# Nanobody recognition of an archaeal Nmd3 domain

The target was an Nmd3 N-terminal domain-containing protein from a Candidatus Heimdallarchaeota archaeon, and its sequence may represent just one domain.

Target sequence: MIMSISKKGDKVKLSIHICDICASERQMKFDIFRLKRTRVRGKNPCAICNAPTNWAYTGIADSETEAEQIKEKLT

Starting nanobody: QVQLQESGGGLVQAGGSLRLSCAASGNTDNIDFDGWYRQAPGKEREFVAGIDDDGDTDYADSVKGRFTISRDNAKNTVYLQMNSLKPEDTAVYYCAVNVRDSDESRGGRAYWGQGTQVTVSS

Here is the predicted structure of the unmutated complex.
């Protein structure tokens, strides 16, 4: 729920819930990995600080390995 | 730019109450979230309570029912009423705000206060 990784053709979709405060501290990383913020229904715990958030950061990775590396660098 | 000033911390006996204040100044028009966080020695900073620009509030499970966040928009001030304090609540309490970006697909900018010490004795 905090983070999901799924296949999309030969690529991988990554989605992670991050609150505005933690995202602010990491905005350069999000730009580098081309993650975009989307508003989601309901409140979910932030993957970093556990604060409730309506925001998910989503993107497409070239492989599951890249998606896992992005996950590790964000958390 | 936003500047935040916390006040209201101190020493209190277990079972007591304190009210923290966080006054915001500067360019406050685009604040869309106000929150309280705390950090005890040797621990990571943790979320305590938050209030968004719609007035919706959220609390960490450990404080739910004991702490109340509120906002006075006329004073640009957010409060944390802390009741039934326990020694486990001892920490430096920080207020933080998010200022939204004009690009909604980007995260905003966080600003932090300097923190105020809360010490709860047995």
């Amino acid at each position: 729920m905090i983070m999901s990784i799924s296949k999309k053709g030969d690529k991988v979709k990554l989605s992670i819930h991050i609150c505005d405060i933690c995202a602010s501290e990491r905005q350069m990383k999000f730009d580098i990995f081309r993650l975009k913020r989307t508003r989601v229904r309901g409140k979910n715990p932030c993957a970093i600080c556990n604060a409730p958030t309506n925001w998910a950061y989503t993107g497409i990775a070239d492989s599951e390995t890249e998606a896992e590396q992005i996950k590790e660098k964000l958390t | 730019q936003v500047q935040l000033q916390e006040s209201g911390g101190g020493l209190v006996q277990a079972g007591g109450s304190l009210r923290l204040s966080c006054a915001a100044s500067g360019n406050t028009d685009n604040i869309d979230f106000d929150g309280w966080y705390r950090q005890a020695p040797g621990k990571e900073r943790e979320f305590v309570a938050g209030i968004d620009d719609d007035g919706d509030t959220d609390y960490a499970d450990s404080v739910k029912g004991r702490f109340t966040i509120s906002r006075d928009n006329a004073k640009n001030t957010v409060y944390l009423q802390m009741n039934s304090l326990k020694p486990e609540d001892t920490a430096v309490y920080y207020c933080a705000v998010n200022v939204r970006d004009s690009d909604e697909s980007r995260g905003g900018r966080a600003y932090w206060g300097q923190g105020t010490q809360v010490t709860v004795s047995s």

The site combined a helical stretch, Asp20 to Gln27, with strand residues including Arg37, Ala51 and Pro52, and the loop residue Lys43. The 122-residue nanobody met it with both its CDR loops and its framework, whose Tyr37 and Trp112 lay against target Ile21. Numbering is sequential along each chain rather than by an antibody scheme.

All structures and binding outcomes here were computed, and none was measured. Each candidate carried mutations in the current lead, initially the starting nanobody, and was compared with it.

## Candidate 1: F33H, V97I, N98H, G108P

The predicted effect of F33H, V97I, N98H and G108P was negative. Binder Phe33 had rested on target Ile21, which Val97 grazed, while Asn98 lay against target Asp20 and the Gly108 backbone hydrogen-bonded to target Ser24. Histidine is more polar than phenylalanine and proline restricts the backbone, but the candidate had no reliable pose in which to examine either change.

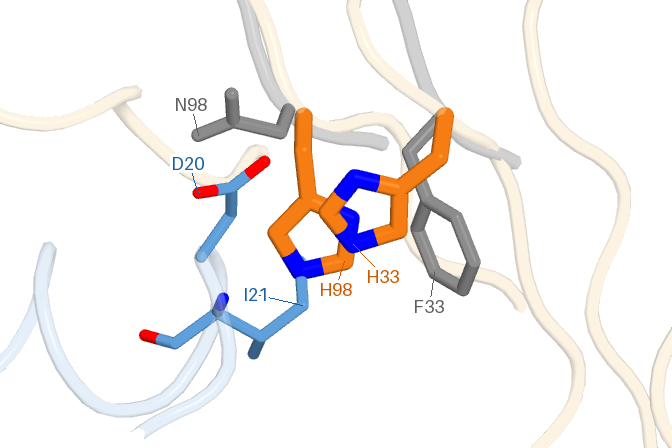
F33H and N98H overlaid on the earlier pose near Asp20 and Ile21, with old side chains gray, new ones orange and target residues blue. Throughout, dashed lines are the polar contacts of just the one model drawn; the text counts only contacts that most of the models share.

## Candidate 2: A96S, N98Q, R106F, G107N

With A96S, N98Q, R106F and G107N, all in CDR3, the nanobody was less likely to bind, by the model. Binder Arg106 had formed a salt bridge with target Asp31, and the Gly107 backbone had bonded to target Gln27. Phenylalanine cannot form that bridge, though the new binding geometry was too uncertain to single out a cause.

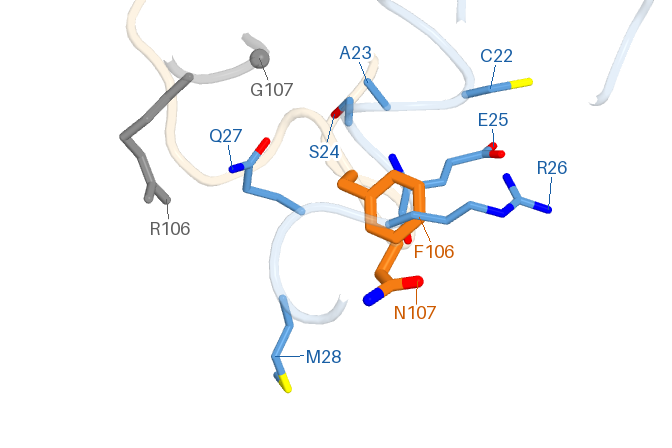
R106F and G107N superimposed on the earlier pose, beside target residues Cys22 to Met28.

## Candidate 3: F33Y, D58Y, N98I, R109T

Together, F33Y, D58Y, N98I and R109T had a positive predicted effect, and the candidate became the current lead. In CDR2, Tyr58 gave up the aspartate's salt bridge and packed against target Lys43 and Pro52. An aromatic ring suits both a proline ring and a lysine's hydrocarbon stem. Binder Ile98 covered target Ile21 as well as Asp20.

Binder Tyr33 only brushed target Ile21, Ala51 and Pro52, Thr109 made no lasting contact, and Gly107 lost its bond to target Gln27. Added nonpolar packing may have outweighed the lost polar contacts, but no mutation could be credited individually.

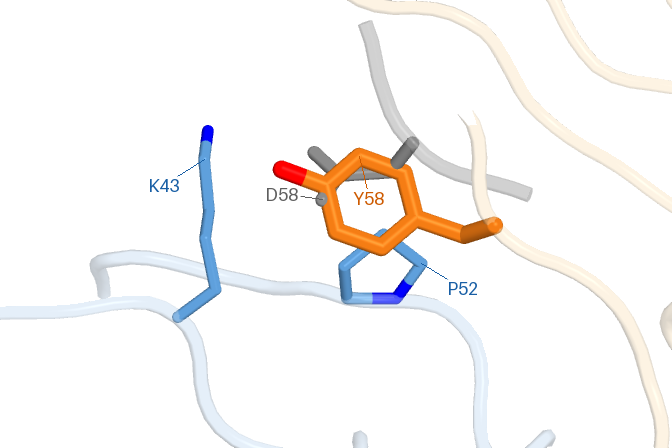
D58Y beside target Lys43 and Pro52.

## Candidate 4: Y33N

Y33N alone made binding far less likely, by the model. The CDR1 tyrosine had touched target Ile21, Ala51 and Pro52 only lightly, yet with asparagine the nanobody could not be placed reliably. A small polar amide was presumably a poor substitute for a ring facing these nonpolar residues.

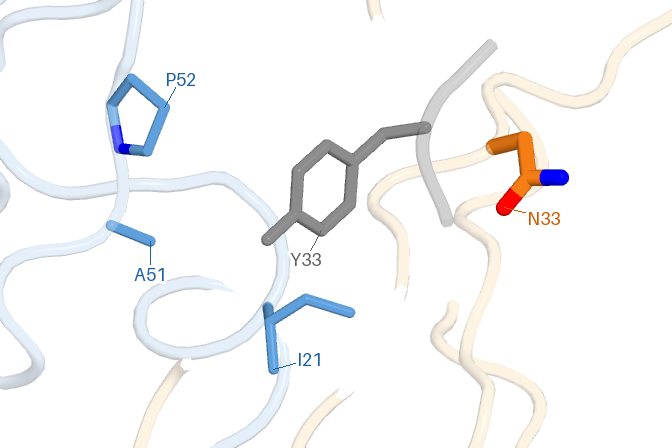
Y33N with target Ile21, Ala51 and Pro52.

## Candidate 5: V97Y

For V97Y, the predicted effect was strongly negative. The valine, at the base of CDR3, had scarcely reached target Ile21, and no dependable complex emerged with tyrosine. The contacts did not explain this result, although the larger ring may have disturbed the loop's own packing.

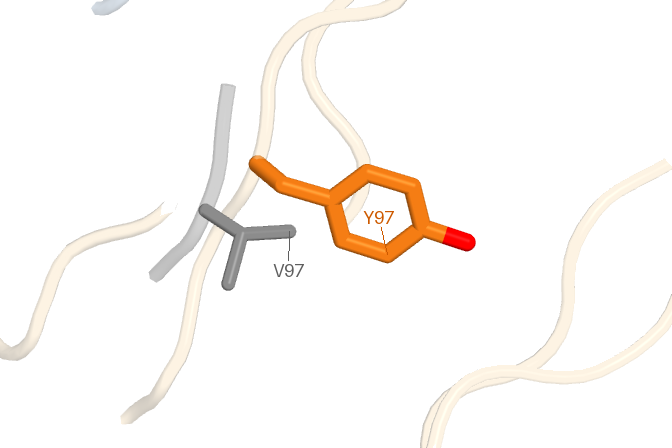
V97Y, with no target residue close enough to be drawn.

## Candidate 6: Y58D, I98L, R106G, G108Y

A candidate bearing Y58D, I98L, R106G and G108Y was much less likely to bind, by the model, and its pose was unresolved. It removed the ring lying on target Lys43 and Pro52 and reshaped the side chain covering target Asp20 and Ile21. It also added bulk at binder Gly108, whose backbone now bonded to target Asp20. Any of these could have contributed.

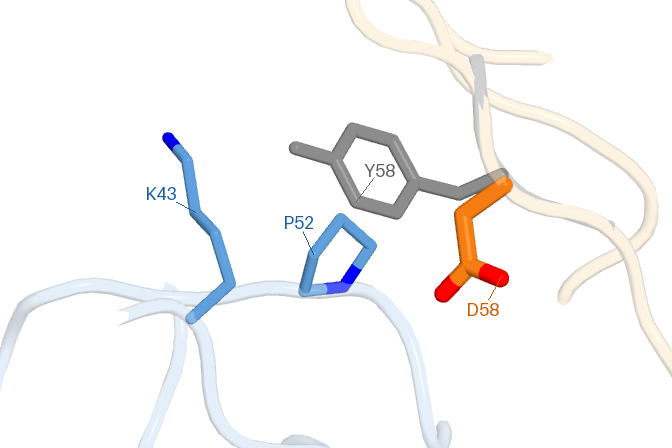
Y58D overlaid on the earlier pose, with target Lys43 and Pro52.

## Candidate 7: D52Y, I98K, R106Y, G107I

The combination of D52Y, I98K, R106Y and G107I had a large negative predicted effect. Binder Asp52, Arg106 and Gly107 had made only glancing contacts, whereas Ile98 had packed on target Asp20 and Ile21. Lysine might pair with the aspartate but would bring charge beside the isoleucine. Without a trustworthy pose, this remained conjecture.

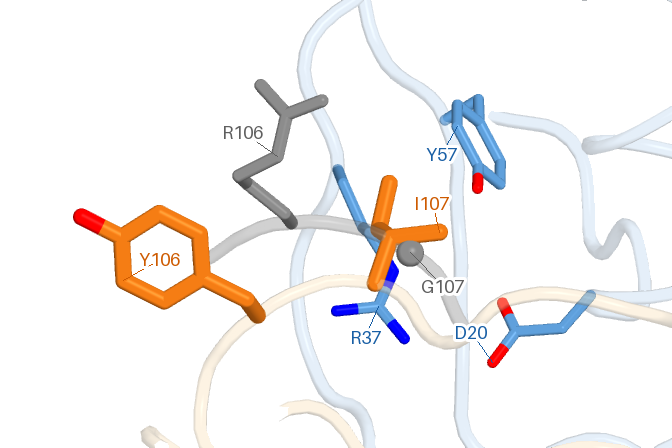
G107I and R106Y superimposed on the earlier pose, near target Asp20, Arg37 and Tyr57.

## Candidate 8: Y33V

By the model, Y33V left the nanobody far less likely to bind. Valine kept a nonpolar side chain at the position facing target Ile21, Ala51 and Pro52, but yielded no convincing complex. Taken with Y33N, this suggested that position 33 needed the reach or flat shape of a large ring, and that hydrophobicity alone was insufficient.

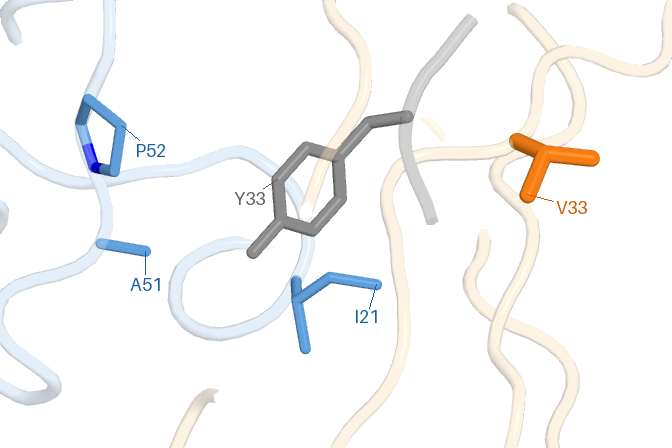
Y33V alongside target Ile21, Ala51 and Pro52.

## Candidate 9: A110P

The predicted effect of A110P was positive, making this candidate the current lead. Alanine, late in CDR3, had been only skimming target Ile21 and Ser24, whereas proline packed against both. Its ring added nonpolar surface against the helix and may also have steadied the loop. Here the gain could be assigned to a single mutation.

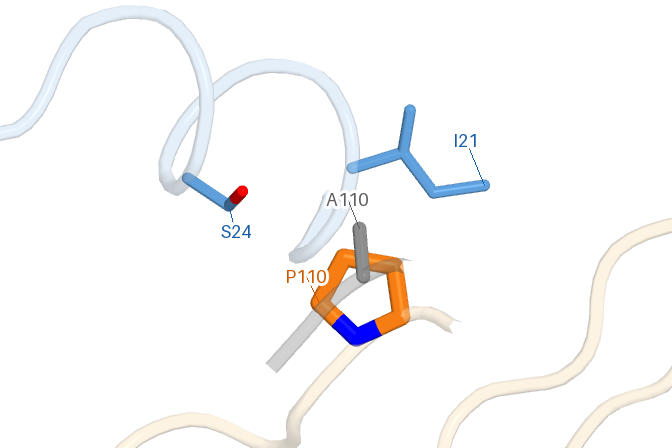
A110P next to target Ile21 and Ser24.

## Candidate 10: D52E, I98L, R106Y, P110N

Introducing D52E, I98L, R106Y and P110N made binding much less likely, by the model. Binder Asp52 had lain against target Lys43, while Ile98 and Pro110 both packed on target Ile21. Changing both neighbors of Ile21, one to a polar amide, plausibly loosened that cluster, but the new arrangement could not be established.

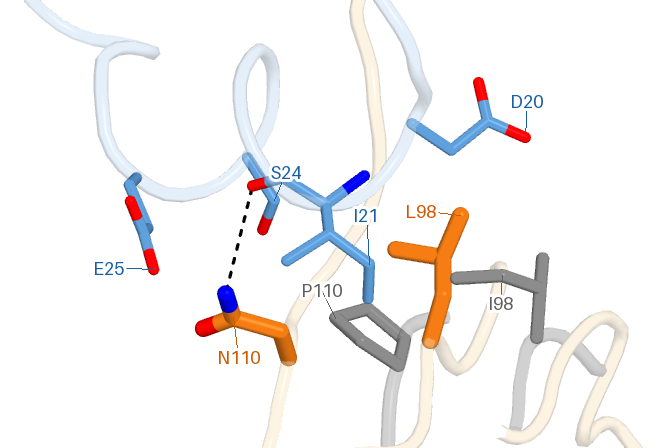
P110N and I98L with target Asp20, Ile21, Ser24 and Glu25.

## Candidate 11: S105G, R106I

S105G with R106I produced a sharply negative predicted effect and no well-defined pose. Binder Ser105 had made a backbone hydrogen bond to target Arg37, and Arg106 had grazed target Arg37 and Trp55. Such a bond depends on loop shape, which a flexible glycine beside a β-branched isoleucine may have altered.

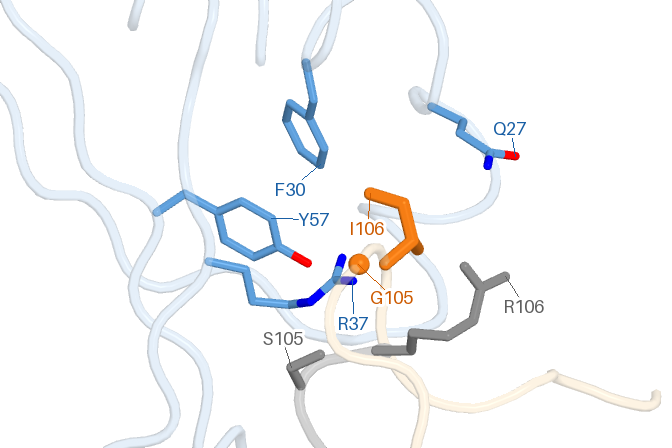
R106I and S105G overlaid on the earlier pose, with target Gln27, Phe30, Arg37 and Tyr57.

## Candidate 12: Y58R, E104D, S105D, R106G

The model rated the candidate with Y58R, E104D, S105D and R106G far less likely to bind. Arginine replaced the ring on target Lys43 and Pro52, potentially bringing like charges together. The other mutations rebuilt the CDR3 segment facing target Arg37 and Trp55. The placement was too uncertain to separate these effects.

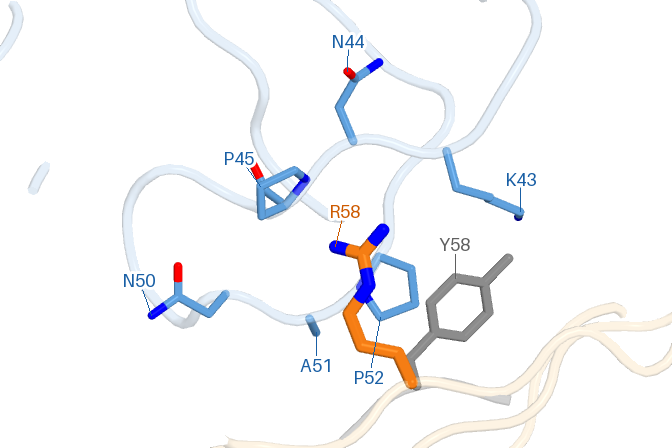
Y58R superimposed on the earlier pose, among target residues including Lys43, Asn50 and Pro52.

## Candidate 13: R106S, G107D

For R106S and G107D, the predicted effect was heavily negative, with no credible pose. Both original residues had lightly touched target Arg37 and Trp55, and Gly107 also approached target Asp20. An aspartate there could have been repelled by Asp20 despite the nearby arginine, although the loss of binder Arg106 might equally have mattered.

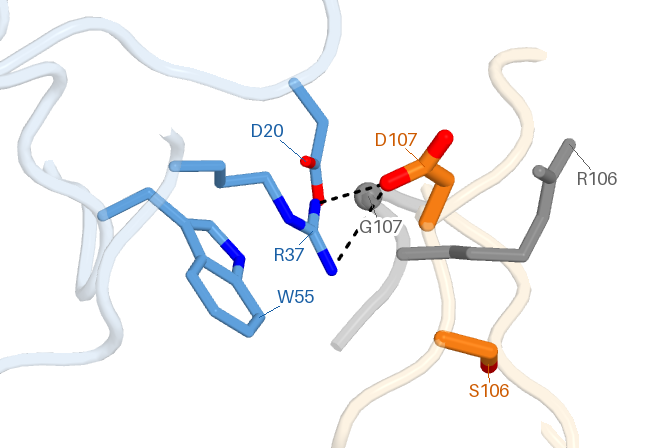
G107D and R106S near target Asp20, Arg37 and Trp55.

## Candidate 14: Y58N, S105W

Pairing Y58N with S105W left the nanobody much less likely to bind, by the model. Asparagine offered less surface to target Lys43 and Pro52, while tryptophan added bulk where the binder's backbone had bonded to target Arg37. Either change might explain why no reliable complex was found.

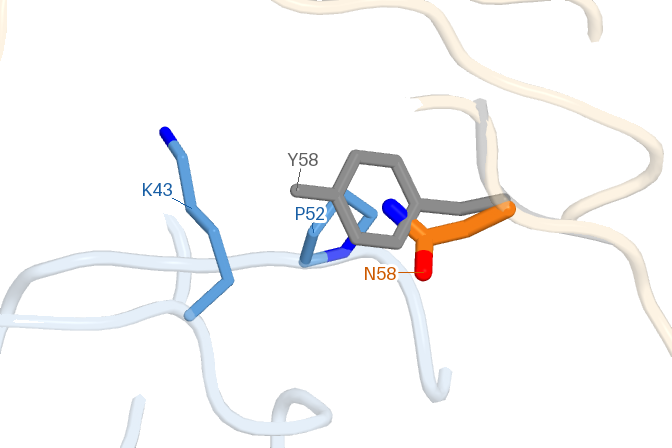
Y58N overlaid on the earlier pose, beside target Lys43 and Pro52.

## Candidate 15: D56E, G107L

D56E and G107L had a positive predicted effect, and both passed into the current lead. Position 56, in CDR2, made no lasting target contact before or after. Where Gly107 had merely brushed the surface, leucine packed against target Asp20, Ala23, Ser24 and Arg37, and the backbones of binder Glu104 and Arg106 gained hydrogen bonds to target Arg37.

Leucine probably filled the space between helix and strand and helped seat the loop. It was the likelier contributor, though it was never tested alone.

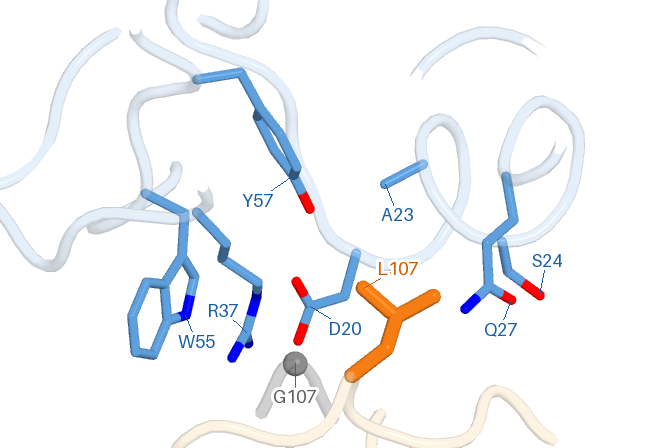
G107L among target Asp20, Ala23, Ser24, Gln27, Arg37, Trp55 and Tyr57.

## Candidate 16: D52R, Y58F, R106E, L107S

With D52R, Y58F, R106E and L107S, binding became far less likely, by the model. Binder Arg52 hydrogen-bonded to target Asn54, replacing the aspartate's salt bridge with target Lys43. Ser107 only grazed the surface that leucine had covered. Elsewhere, binder Ser105 lost its bond to target Arg37, Phe47 lost its packing on target Asn50, and Tyr33 shifted from target Pro52 to Ile21.

Binder Phe58 retained the tyrosine's packing, and Glu106 kept the backbone bond to target Arg37. The changes at 52 and 107 were therefore the more plausible causes.

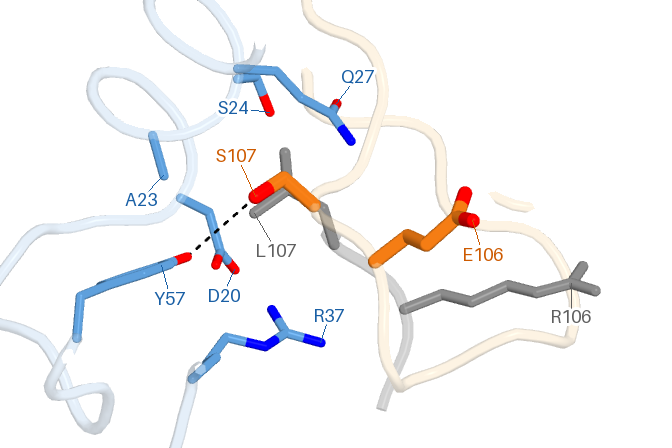
L107S and R106E with target Asp20, Ala23, Ser24, Gln27, Arg37 and Tyr57.

## The resulting design

Candidate 15 was the best overall, carrying F33Y, D56E, D58Y, N98I, G107L, R109T and A110P. By the model it was far more likely to bind than the starting nanobody, although confidence in its interface was only moderate.

Final sequence: QVQLQESGGGLVQAGGSLRLSCAASGNTDNIDYDGWYRQAPGKEREFVAGIDDDGETYYADSVKGRFTISRDNAKNTVYLQMNSLKPEDTAVYYCAVIVRDSDESRLGTPYWGQGTQVTVSS

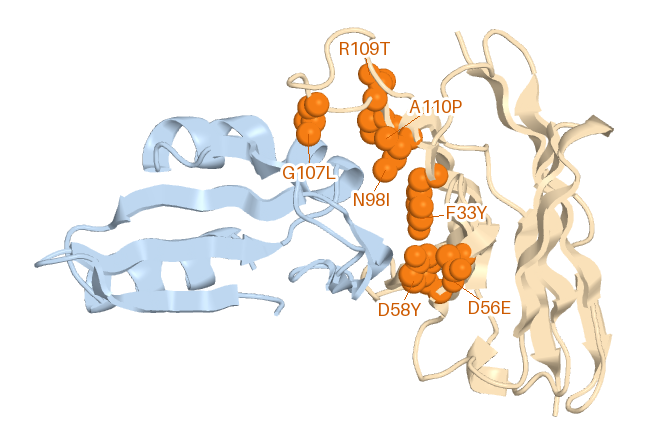
The whole final complex, with the target pale blue, the binder pale orange and side chains that differ from the start as orange spheres.

## What the target asks of a binder

Along the target helix, the predictions favored nonpolar packing. Binder Tyr37, Ile98 and Trp112 gathered around target Ile21, Pro110 rested on target Ser24, and Leu107 reached from the helix to target Arg37. Around target Pro52 they favored aromatic rings, supplied by binder Tyr33, Phe47 and Tyr58.

Polar contacts completed the modelled interface. Binder Arg45, Asp52 and Arg100 formed salt bridges with target Glu25, Lys43 and Asp20, respectively, though Arg100 also lay near the like charge of target Arg37. The CDR3 backbone bonded to target Arg37 through residues 104 to 106 and to target Asp20 through Gly108, arguing for preserving the loop's shape.

The predictions most clearly disfavored small side chains at binder position 33 and a bulky tyrosine at 97. With less certainty, because these mutations came in groups, they also disfavored removing the ring at 58, reversing the charge at 52, replacing Ile98, Ser105 or Arg106, and placing small polar residues at 107 or 110.